# Side-chain changes in a nanobody against a MOSC domain-containing protein

Target, a MOSC domain-containing protein from Rodentolepis nana (possibly a single domain of it): MELSEEIPITIQYKFVTGNYIANILNLDVPLCQLPSRGTLSDGQYFAATTPGQVGFRLFETKGDYIASVINHHFSRNSVTHDPYMQICLAIFKGVPVGSLKSFPRLALIGAQPEEIIHAVDTKLPHLKFVNKGHLGSLICRRHEPYENFEDSYWTLARKLYVDP

Starting nanobody (VHH): QVQLVESGGGLVQAGGSLTLSCVASGRTSRLITMGWFRQAPGKEREFVAAILLIIGLTNYADSVKGRFTISRDDAKNTVYLQMNSLKPEETAVYYCAALEFFPKYFGAEFVDYWGQGTQVTVSS

Modelled complex:
Amino acid sequence: MELSEEIPITIQYKFVTGNYIANILNLDVPLCQLPSRGTLSDGQYFAATTPGQVGFRLFETKGDYIASVINHHFSRNSVTHDPYMQICLAIFKGVPVGSLKSFPRLALIGAQPEEIIHAVDTKLPHLKFVNKGHLGSLICRRHEPYENFEDSYWTLARKLYVDP
Amino acid sequence: QVQLVESGGGLVQAGGSLTLSCVASGRTSRLITMGWFRQAPGKEREFVAAILLIIGLTNYADSVKGRFTISRDDAKNTVYLQMNSLKPEETAVYYCAALEFFPKYFGAEFVDYWGQGTQVTVSS
């Protein structure tokens, strides 16, 4: 069973230092006071890789940033600690694309459903789309068997939301 | 396409209780989530409570947990907000909200349909 807890090679970025980000933003502050994510004037997106903002990823496109955020939320570690993701996967068998636009890191940049779909389709081959009628397109893992993962999520989801 | 009509607002003393109702009509089959927002004078609309219609899963703002209860009556397409132990700072216009999805974070910008609002005034 394969989990994508690493950043896929399909996401285009380069590593830069906090000093590089500080210089580009024209900020004279300690590194830990830098914004942990945001945009540069040329439209490139950045996000810290370490606490204290010592290192950053500088993403080539908006799609690369979107893909990195979605990849993180669908990682096994993130899902294990996120009841919302667990409910979506257990009940809807996927996460509605419309729900992802409400996530703070995607809402911050005004990510639209079509941008999310494109980023997943082109950059996250371990994820797939399913269509659930009026819910529209949902995102789930392509290769991980849901039975082993879903039984745990389903049991937890029921305890947290139906029979606390 | 969907109409939401609130009722149950009014004047109540601090510590008192009030029940708000919201009746949905029109093309309600696409609704996934219903809930309540409120807007105090000079403030932005803020989330109060929501219910995921398919399974009855509830979500509350931290400020109202333990005092407010959201519930539904599917036969009547109605959602209720029971408000107990009301405080003067909860004086606001309360708006019914409906969404065609289930969000992780409830922001006013993600609401698909709004009611007209009902005034709740909590006197000290």
């Amino acid at each position: 069973m394969e989990l994508s807890e690493e950043i896929p090679i399909t996401i285009q970025y380069k590593f830069v230092t906090g000093n590089y980000i500080a210089n580009i933003l024209n900020l004279d502050v300690p590194l830990c006071q830098l914004p942990s994510r945001g945009t540069l004037s040329d439209g490139q997106y950045f996000a810290a890789t370490t606490p204290g903002q010592v290192g950053f990823r500088l993403f080539e496109t908006k799609g690369d940033y979107i893909a990195s955020v979605i990849n993180h939320h669908f990682s096994r570690n993130s899902v294990t600690h996120d009841p919302y993701m667990q409910i979506c996967l257990a009940i809807f068998k996927g996460v509605p694309v419309g729900s992802l636009k409400s996530f703070p890191r995607l809402a911050l940049i005004g990510a639209q459903p079509e941008e999310i779909i494109h980023a997943v389709d082109t950059k996250l081959p371990h994820l797939k789309f399913v269509n659930k009628g009026h819910l529209g397109s949902l995102i789930c893992r392509r290769h991980e068997p849901y039975e082993n993962f879903e039984d745990s999520y389903w049991t937890l989801a029921r305890k947290l939301y139906v029979d606390p | 396409q969907v109409q939401l009509v609130e009722s149950g607002g009014g004047l109540v003393q601090a510590g008192g209780s009030l029940t708000l109702s919201c009746v949905a009509s029109g093309r309600t089959s696409r609704l996934i989530t219903m809930g309540w927002f409120r807007q105090a004078p000079g403030k932005e609309r803020e989330f109060v409570a929501a219910i995921l219609l398919i399974i009855g899963l509830t979500n509350y703002a931290d400020s109202v947990k333990g005092r407010f209860t959201i519930s539904r009556d599917d036969a009547k397409n109605t959602v209720y907000l029971q408000m107990n132990s009301l405080k003067p700072e909860e004086t606001a216009v309360y708006y019914c909200a409906a969404l065609e999805f289930f969000p992780k974070y409830f922001g006013a910008e993600f609401v698909d349909y709004w009611g007209q609002g009902t005034q709740v005034t909590v006197s000290s």

The site is largely helical. The target offers a hydrophobic surface around Tyr84, Ile91 and Phe92, a stretch running from Gly98 to Pro104, an acidic Asp82, and outlying contacts at Leu135 and Tyr161. The nanobody's CDR1 meets Leu135, its CDR2 meets Ile91, Phe92 and Tyr161, and its CDR3 covers the rest. Numbering is sequential along each chain and follows no antibody scheme.

All structures and outcomes here are computed, and none comes from an experiment. Each candidate is made from the baseline, the best design so far, and compared with it. Every change is in the binder.

## The CDR2 and CDR3 loops

I55V leaves predicted affinity about the same. The binder's Ile55, in CDR2, rests against the target's Ile91, and valine keeps that contact with one carbon fewer. The extra carbon appears dispensable, and the starting design remains the baseline.

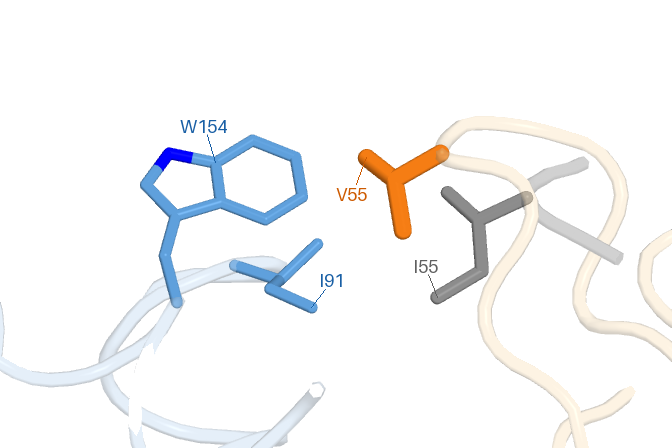
I55V beside the target's Ile91 and Trp154, with the old side chain in gray, the new one in orange and target residues in blue. Each close-up shows one of several predicted models, with close polar atoms joined by dashes; the text follows the consensus of the predictions, so the two can differ.

With P103H + Y105W, predicted affinity is far lower. In the baseline's CDR3, Pro103 only grazes the target's Tyr84 and Ser102, while Tyr105 lies against the target's Pro104. The candidate cannot be placed reliably on the target and is dropped. Losing proline's backbone constraint or adding tryptophan's bulk could each be responsible.

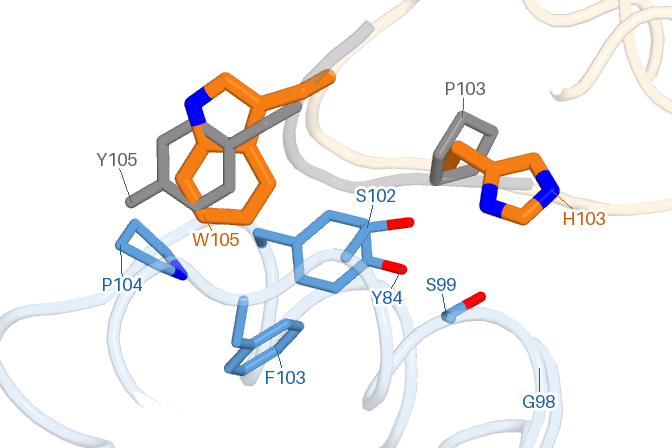
P103H + Y105W near the target's Tyr84, Gly98, Ser99, Ser102, Phe103 and Pro104.

I32V + P103G gives a much lower predicted affinity. The first change shortens a CDR1 side chain that touches the target's Leu135, and the second puts the most flexible residue in place of the most constrained. No dependable binding mode emerges, and this candidate alone cannot separate the two effects.

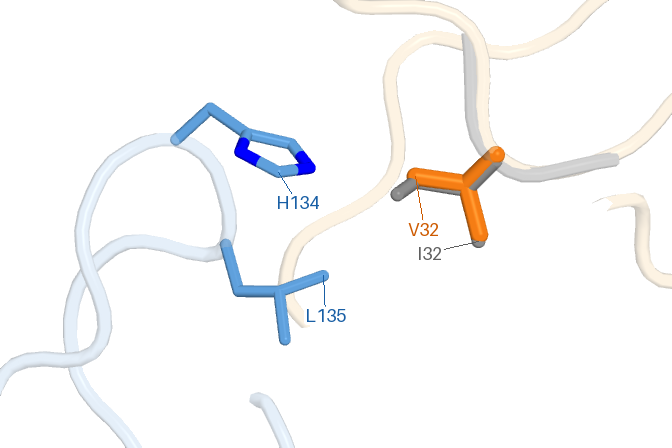
I32V near the target's His134 and Leu135, with the candidate laid onto the baseline's pose.

F101Y makes little difference to predicted affinity. The binder's Phe101, in CDR3, lies over the target's Gly98 and Ser99, and tyrosine keeps only the Ser99 contact. The aromatic ring is preserved and the added hydroxyl brings no evident benefit, so the baseline keeps phenylalanine.

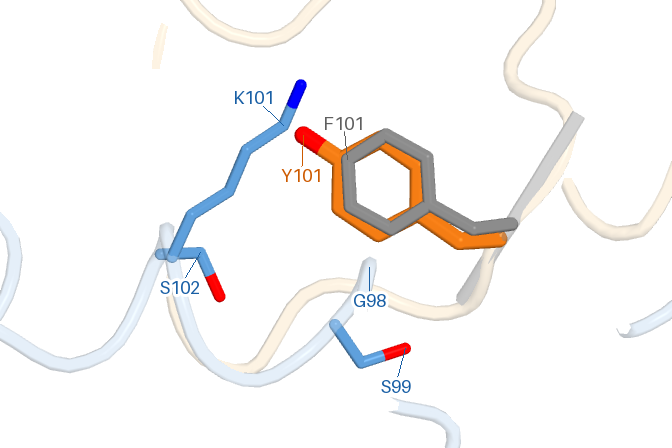
F101Y beside the target's Gly98, Ser99, Lys101 and Ser102.

## CDR1 and CDR2 at the hydrophobic surface

For I32V on its own, predicted affinity is essentially unchanged. Valine meets the target's Phe92 where isoleucine met Leu135. Elsewhere, the binder's Phe101 loses the target's Gly98, and its Lys104 loses a backbone hydrogen bond to the target's Ser102. The change is not kept, but its neutrality points to P103G as the likely problem in the earlier pair.

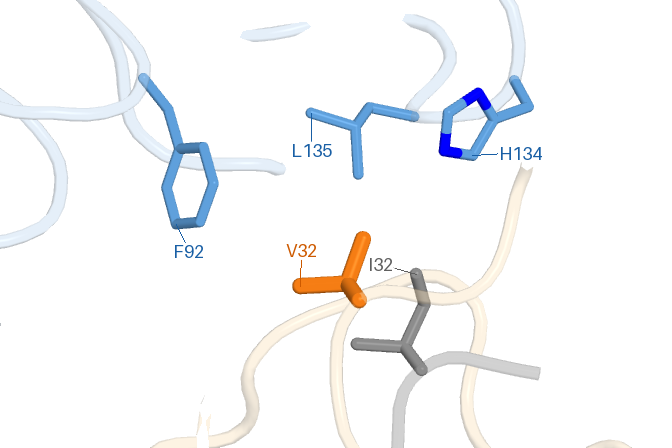
I32V with the target's Phe92, His134 and Leu135.

I32T lowers predicted affinity. The Leu135 contact made by the binder's Ile32 has no clear successor, because the candidate's pose is uncertain. Threonine resembles valine in shape but has a hydroxyl in place of a methyl group, which suggests that polarity is unwelcome beside this nonpolar part of the target.

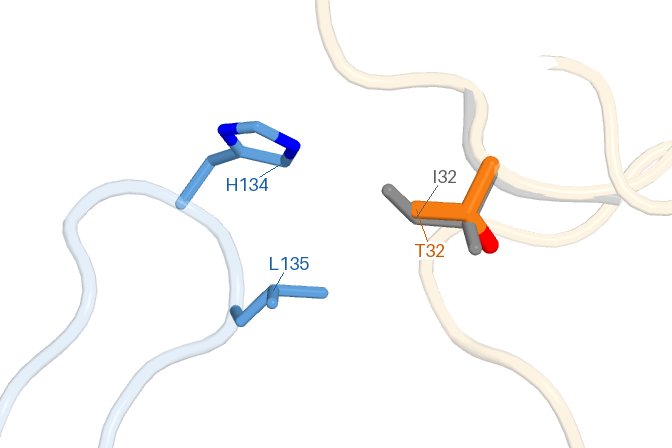
I32T near the target's His134 and Leu135, with the candidate laid onto the baseline's pose.

Predicted affinity holds about level with I54V. The binder's Ile54, in CDR2, has no consistent partner, whereas valine touches the target's Ile91. The binder's Arg30 also gains a backbone hydrogen bond with the target's His134. Against this, its Phe101 loses the target's Gly98 and Ser99, and its Lys104 loses the hydrogen bond to Ser102. Gains and losses may cancel, and the baseline stands.

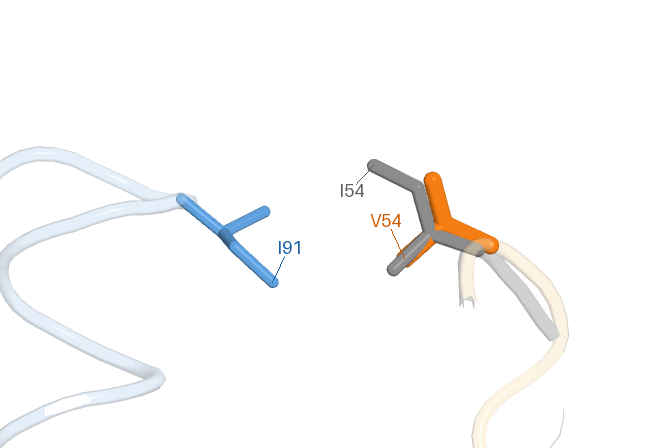
I54V beside the target's Ile91, with the earlier binder laid onto the new pose.

I32A results in lower predicted affinity, and the complex is not modelled with confidence. Alanine is nonpolar but probably too short to reach the target's Leu135, as isoleucine does, or Phe92, as valine does. Binder position 32 thus seems to need both some bulk and a hydrocarbon surface.

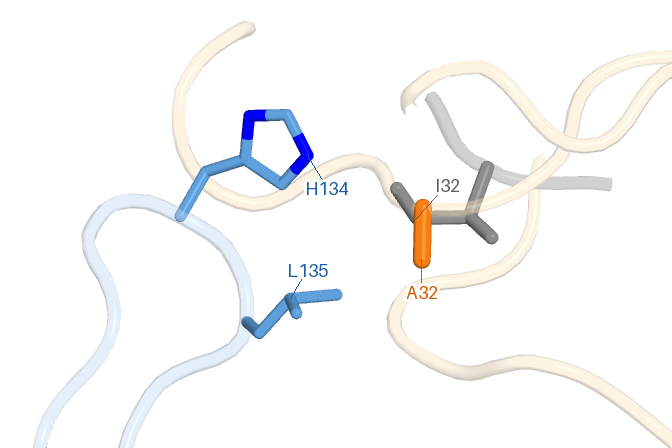
I32A near the target's His134 and Leu135.

## CDR3 near the target's Asp82, Tyr84 and Pro104

Y105R raises predicted affinity. Like tyrosine, arginine lies against the target's Pro104, which its aliphatic stem can do while the charged end stays solvated. The binder's Phe102 gains a contact with the target's Cys88, and its Phe101 loses Gly98. These small shifts do not clearly explain the gain, and no new salt bridge appears. The candidate becomes the baseline.

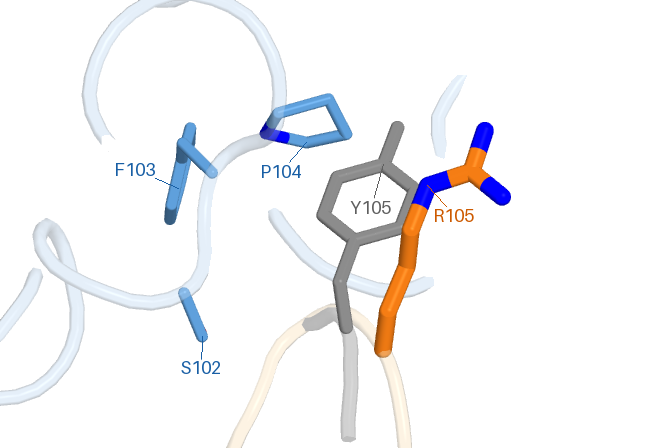
Y105R beside the target's Ser102, Phe103 and Pro104.

N59L + P103M has a far lower predicted affinity than this baseline. The binder's Asn59, in CDR2, had touched the target's Tyr161, and its Pro103 had brushed Tyr84 and Ser102. There is no trustworthy pose in which to examine their replacements. Loss of the proline is again a suspect, although the leucine's effect is unknown.

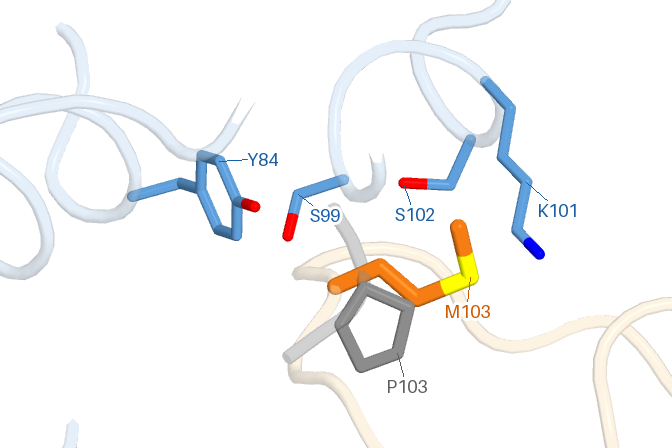
P103M near the target's Tyr84, Ser99, Lys101 and Ser102, with the candidate laid onto the baseline's pose.

Under P103F alone, predicted affinity falls sharply and no convincing pose remains. This isolates binder position 103, which matters despite its faint contact with the target's Tyr84 and Ser102. Since small, large, polar and nonpolar replacements all accompany large losses, proline probably shapes the CDR3 backbone so that the residues on either side can engage the target.

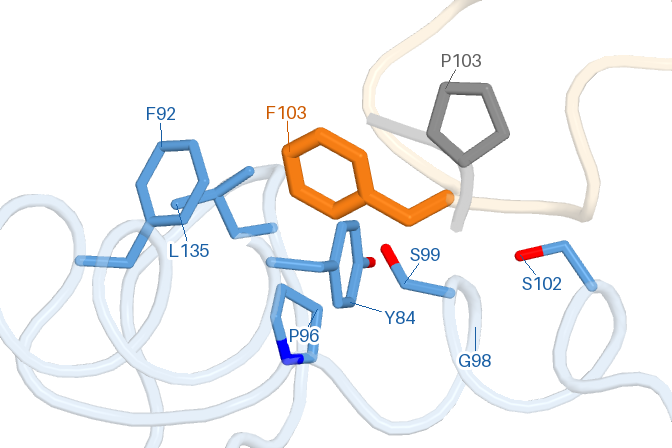
P103F among the target's Tyr84, Phe92, Pro96, Gly98, Ser99, Ser102 and Leu135, with the candidate laid onto the baseline's pose.

With K104R, predicted affinity is far higher. The binder's Lys104 forms a salt bridge with the target's Asp82, touches its Tyr84, Phe103 and Pro104, and makes a backbone hydrogen bond with its Ser102. Arginine retains all but the Pro104 contact. Elsewhere, the binder's Arg30 now touches the target's His134, and its Phe102 leaves Cys88.

The contacts alone do not account for so large a gain. Plausibly, the flat guanidinium group pairs better with the carboxylate and sits better against the aromatic rings than lysine's amine does. The baseline now carries K104R + Y105R.

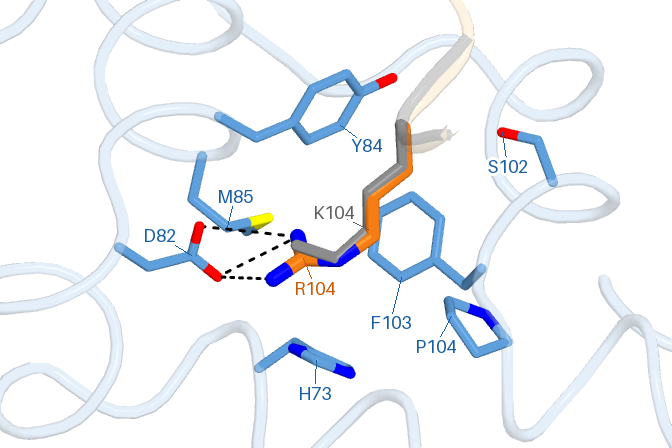
K104R among the target's His73, Asp82, Tyr84, Met85, Ser102, Phe103 and Pro104.

## Contacts across the CDR loops

I32K + F101L brings a steep drop in predicted affinity. Lysine at binder position 32 gives up the target's Leu135 and finds no stable partner. Leucine at binder position 101 touches only the target's Gly98, where phenylalanine in this baseline covers Ser99 and Lys101. The binder's Arg30 also leaves His134. A charge beside a hydrophobic patch and the loss of a flat ring may both contribute.

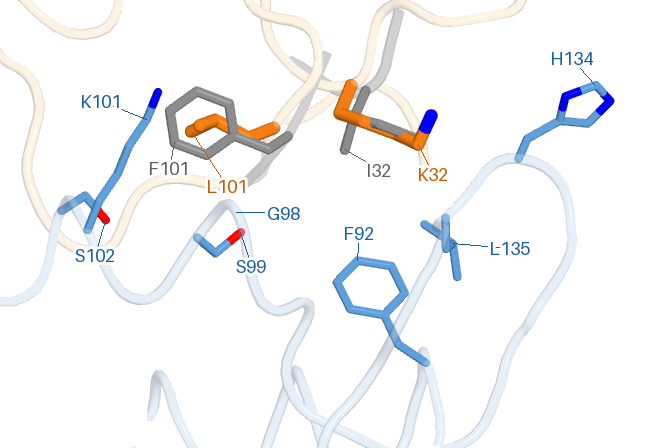
I32K + F101L with the target's Phe92, Gly98, Ser99, Lys101, Ser102, His134 and Leu135.

Predicted affinity is much lower for L52F + F110K, and the candidate's placement is unresolved. In the baseline, CDR2's Leu52 lightly touches the target's Ile87 and Phe92, while CDR3's Phe110 rests on the target's Ser102. A ring at 52 might crowd the interface, and lysine at 110 removes an aromatic contact while adding positive charge near the target's Lys101. Neither explanation is tested separately.

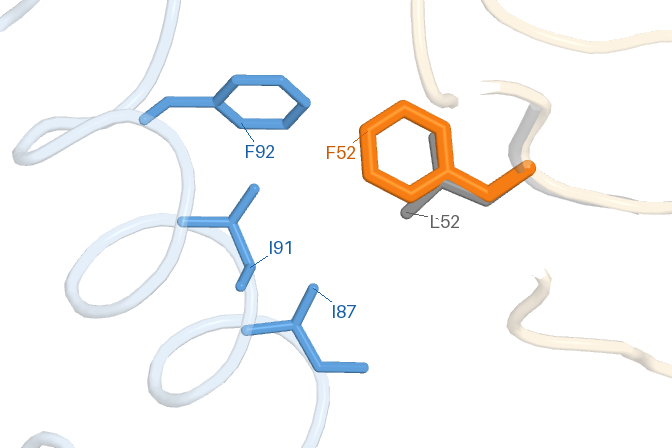
L52F near the target's Ile87, Ile91 and Phe92, with the candidate laid onto the baseline's pose.

R104P + R105P lowers predicted affinity greatly, leaving no reliable model of the complex. The binder's Arg104 had supplied the salt bridge to the target's Asp82, the contacts with Tyr84 and Phe103, and the hydrogen bond to Ser102, while Arg105 had met the target's Pro104. Proline has neither a charge nor a backbone NH, and three prolines in a row would probably reshape CDR3. The loss cannot be divided between the two changes.

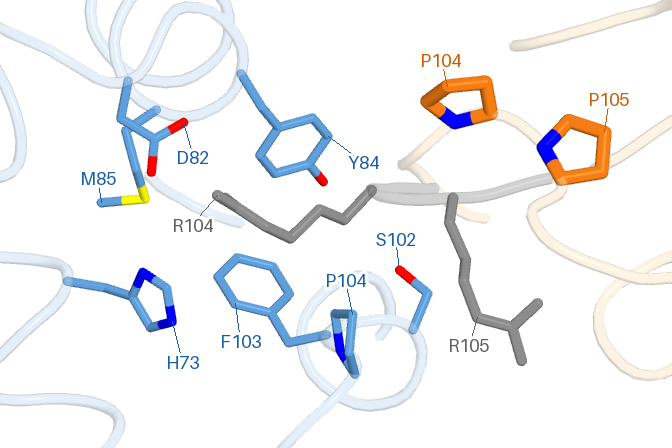
R104P + R105P near the target's His73, Asp82, Tyr84, Met85, Ser102, Phe103 and Pro104, with the candidate laid onto the baseline's pose.

I55V + N59F yields a higher predicted affinity. In CDR2, Val55 keeps the target's Ile91 but gives up the Trp154 contact that isoleucine makes in this baseline. Where Asn59 touched only the target's Tyr161, Phe59 also reaches Ala157 and Leu160, a nonpolar patch well suited to an aromatic ring. The binder's Phe102 regains the target's Cys88, its Arg104 adds packing against Ser102, and its Arg30 loses His134.

Because I55V alone was neutral on the starting design, N59F is the likelier source of the gain, though it is never tested by itself. Both changes are carried forward.

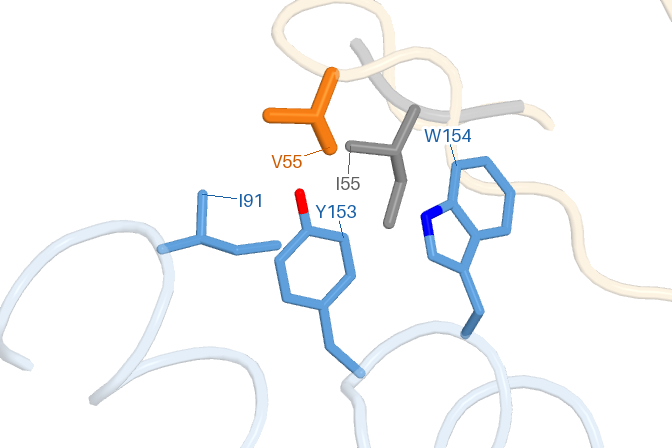
I55V beside the target's Ile91, Tyr153 and Trp154.

## The assembled interface

The best design overall carries I55V + N59F + K104R + Y105R. Its predicted affinity is far higher than that of the starting nanobody, and its interface is modelled with confidence.

Final nanobody: QVQLVESGGGLVQAGGSLTLSCVASGRTSRLITMGWFRQAPGKEREFVAAILLIVGLTFYADSVKGRFTISRDDAKNTVYLQMNSLKPEETAVYYCAALEFFPRRFGAEFVDYWGQGTQVTVSS

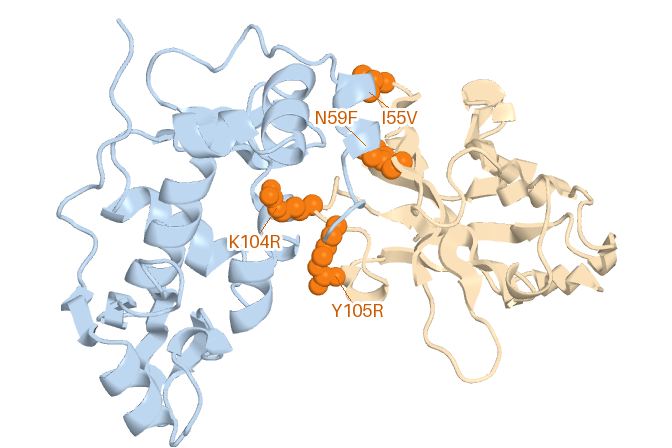
The whole final complex, with the target in pale blue, the binder in pale orange and the side chains that differ from the start as orange spheres.

## What the target wants from a binder

The predictions favor a CDR3 built around Phe102, Pro103 and Arg104. The binder's Phe102, never varied here, sits against the target's Tyr84, Ile87, Cys88 and Phe92 and makes backbone hydrogen bonds with Tyr84 and Ser99. Proline appears to hold the loop in shape, and arginine suits the target's Asp82 and its aromatic neighbors better than lysine. Arginine is also preferred to tyrosine at binder position 105, although it has no steady contact in the final model. The aromatic rings at binder positions 101 and 110, which cover the target between Gly98 and Ser102, are best retained.

In the other loops, the predictions favor nonpolar side chains. Isoleucine or valine serves at binder position 32, near the target's Leu135 and Phe92, and at 55, against Ile91. The binder's Leu52 meets Phe92, its Leu57 meets Ile87, Trp154 and Ala157, and phenylalanine at 59 appears to suit the patch formed by Ala157, Leu160 and Tyr161.

The clearest things to avoid are replacing the binder's Pro103 and putting a polar or very small residue at 32. Prolines at 104 and 105, lysine at 32 or 110, leucine at 101 and phenylalanine at 52 are also suspect, but each is seen only as part of a pair with much lower predicted affinity.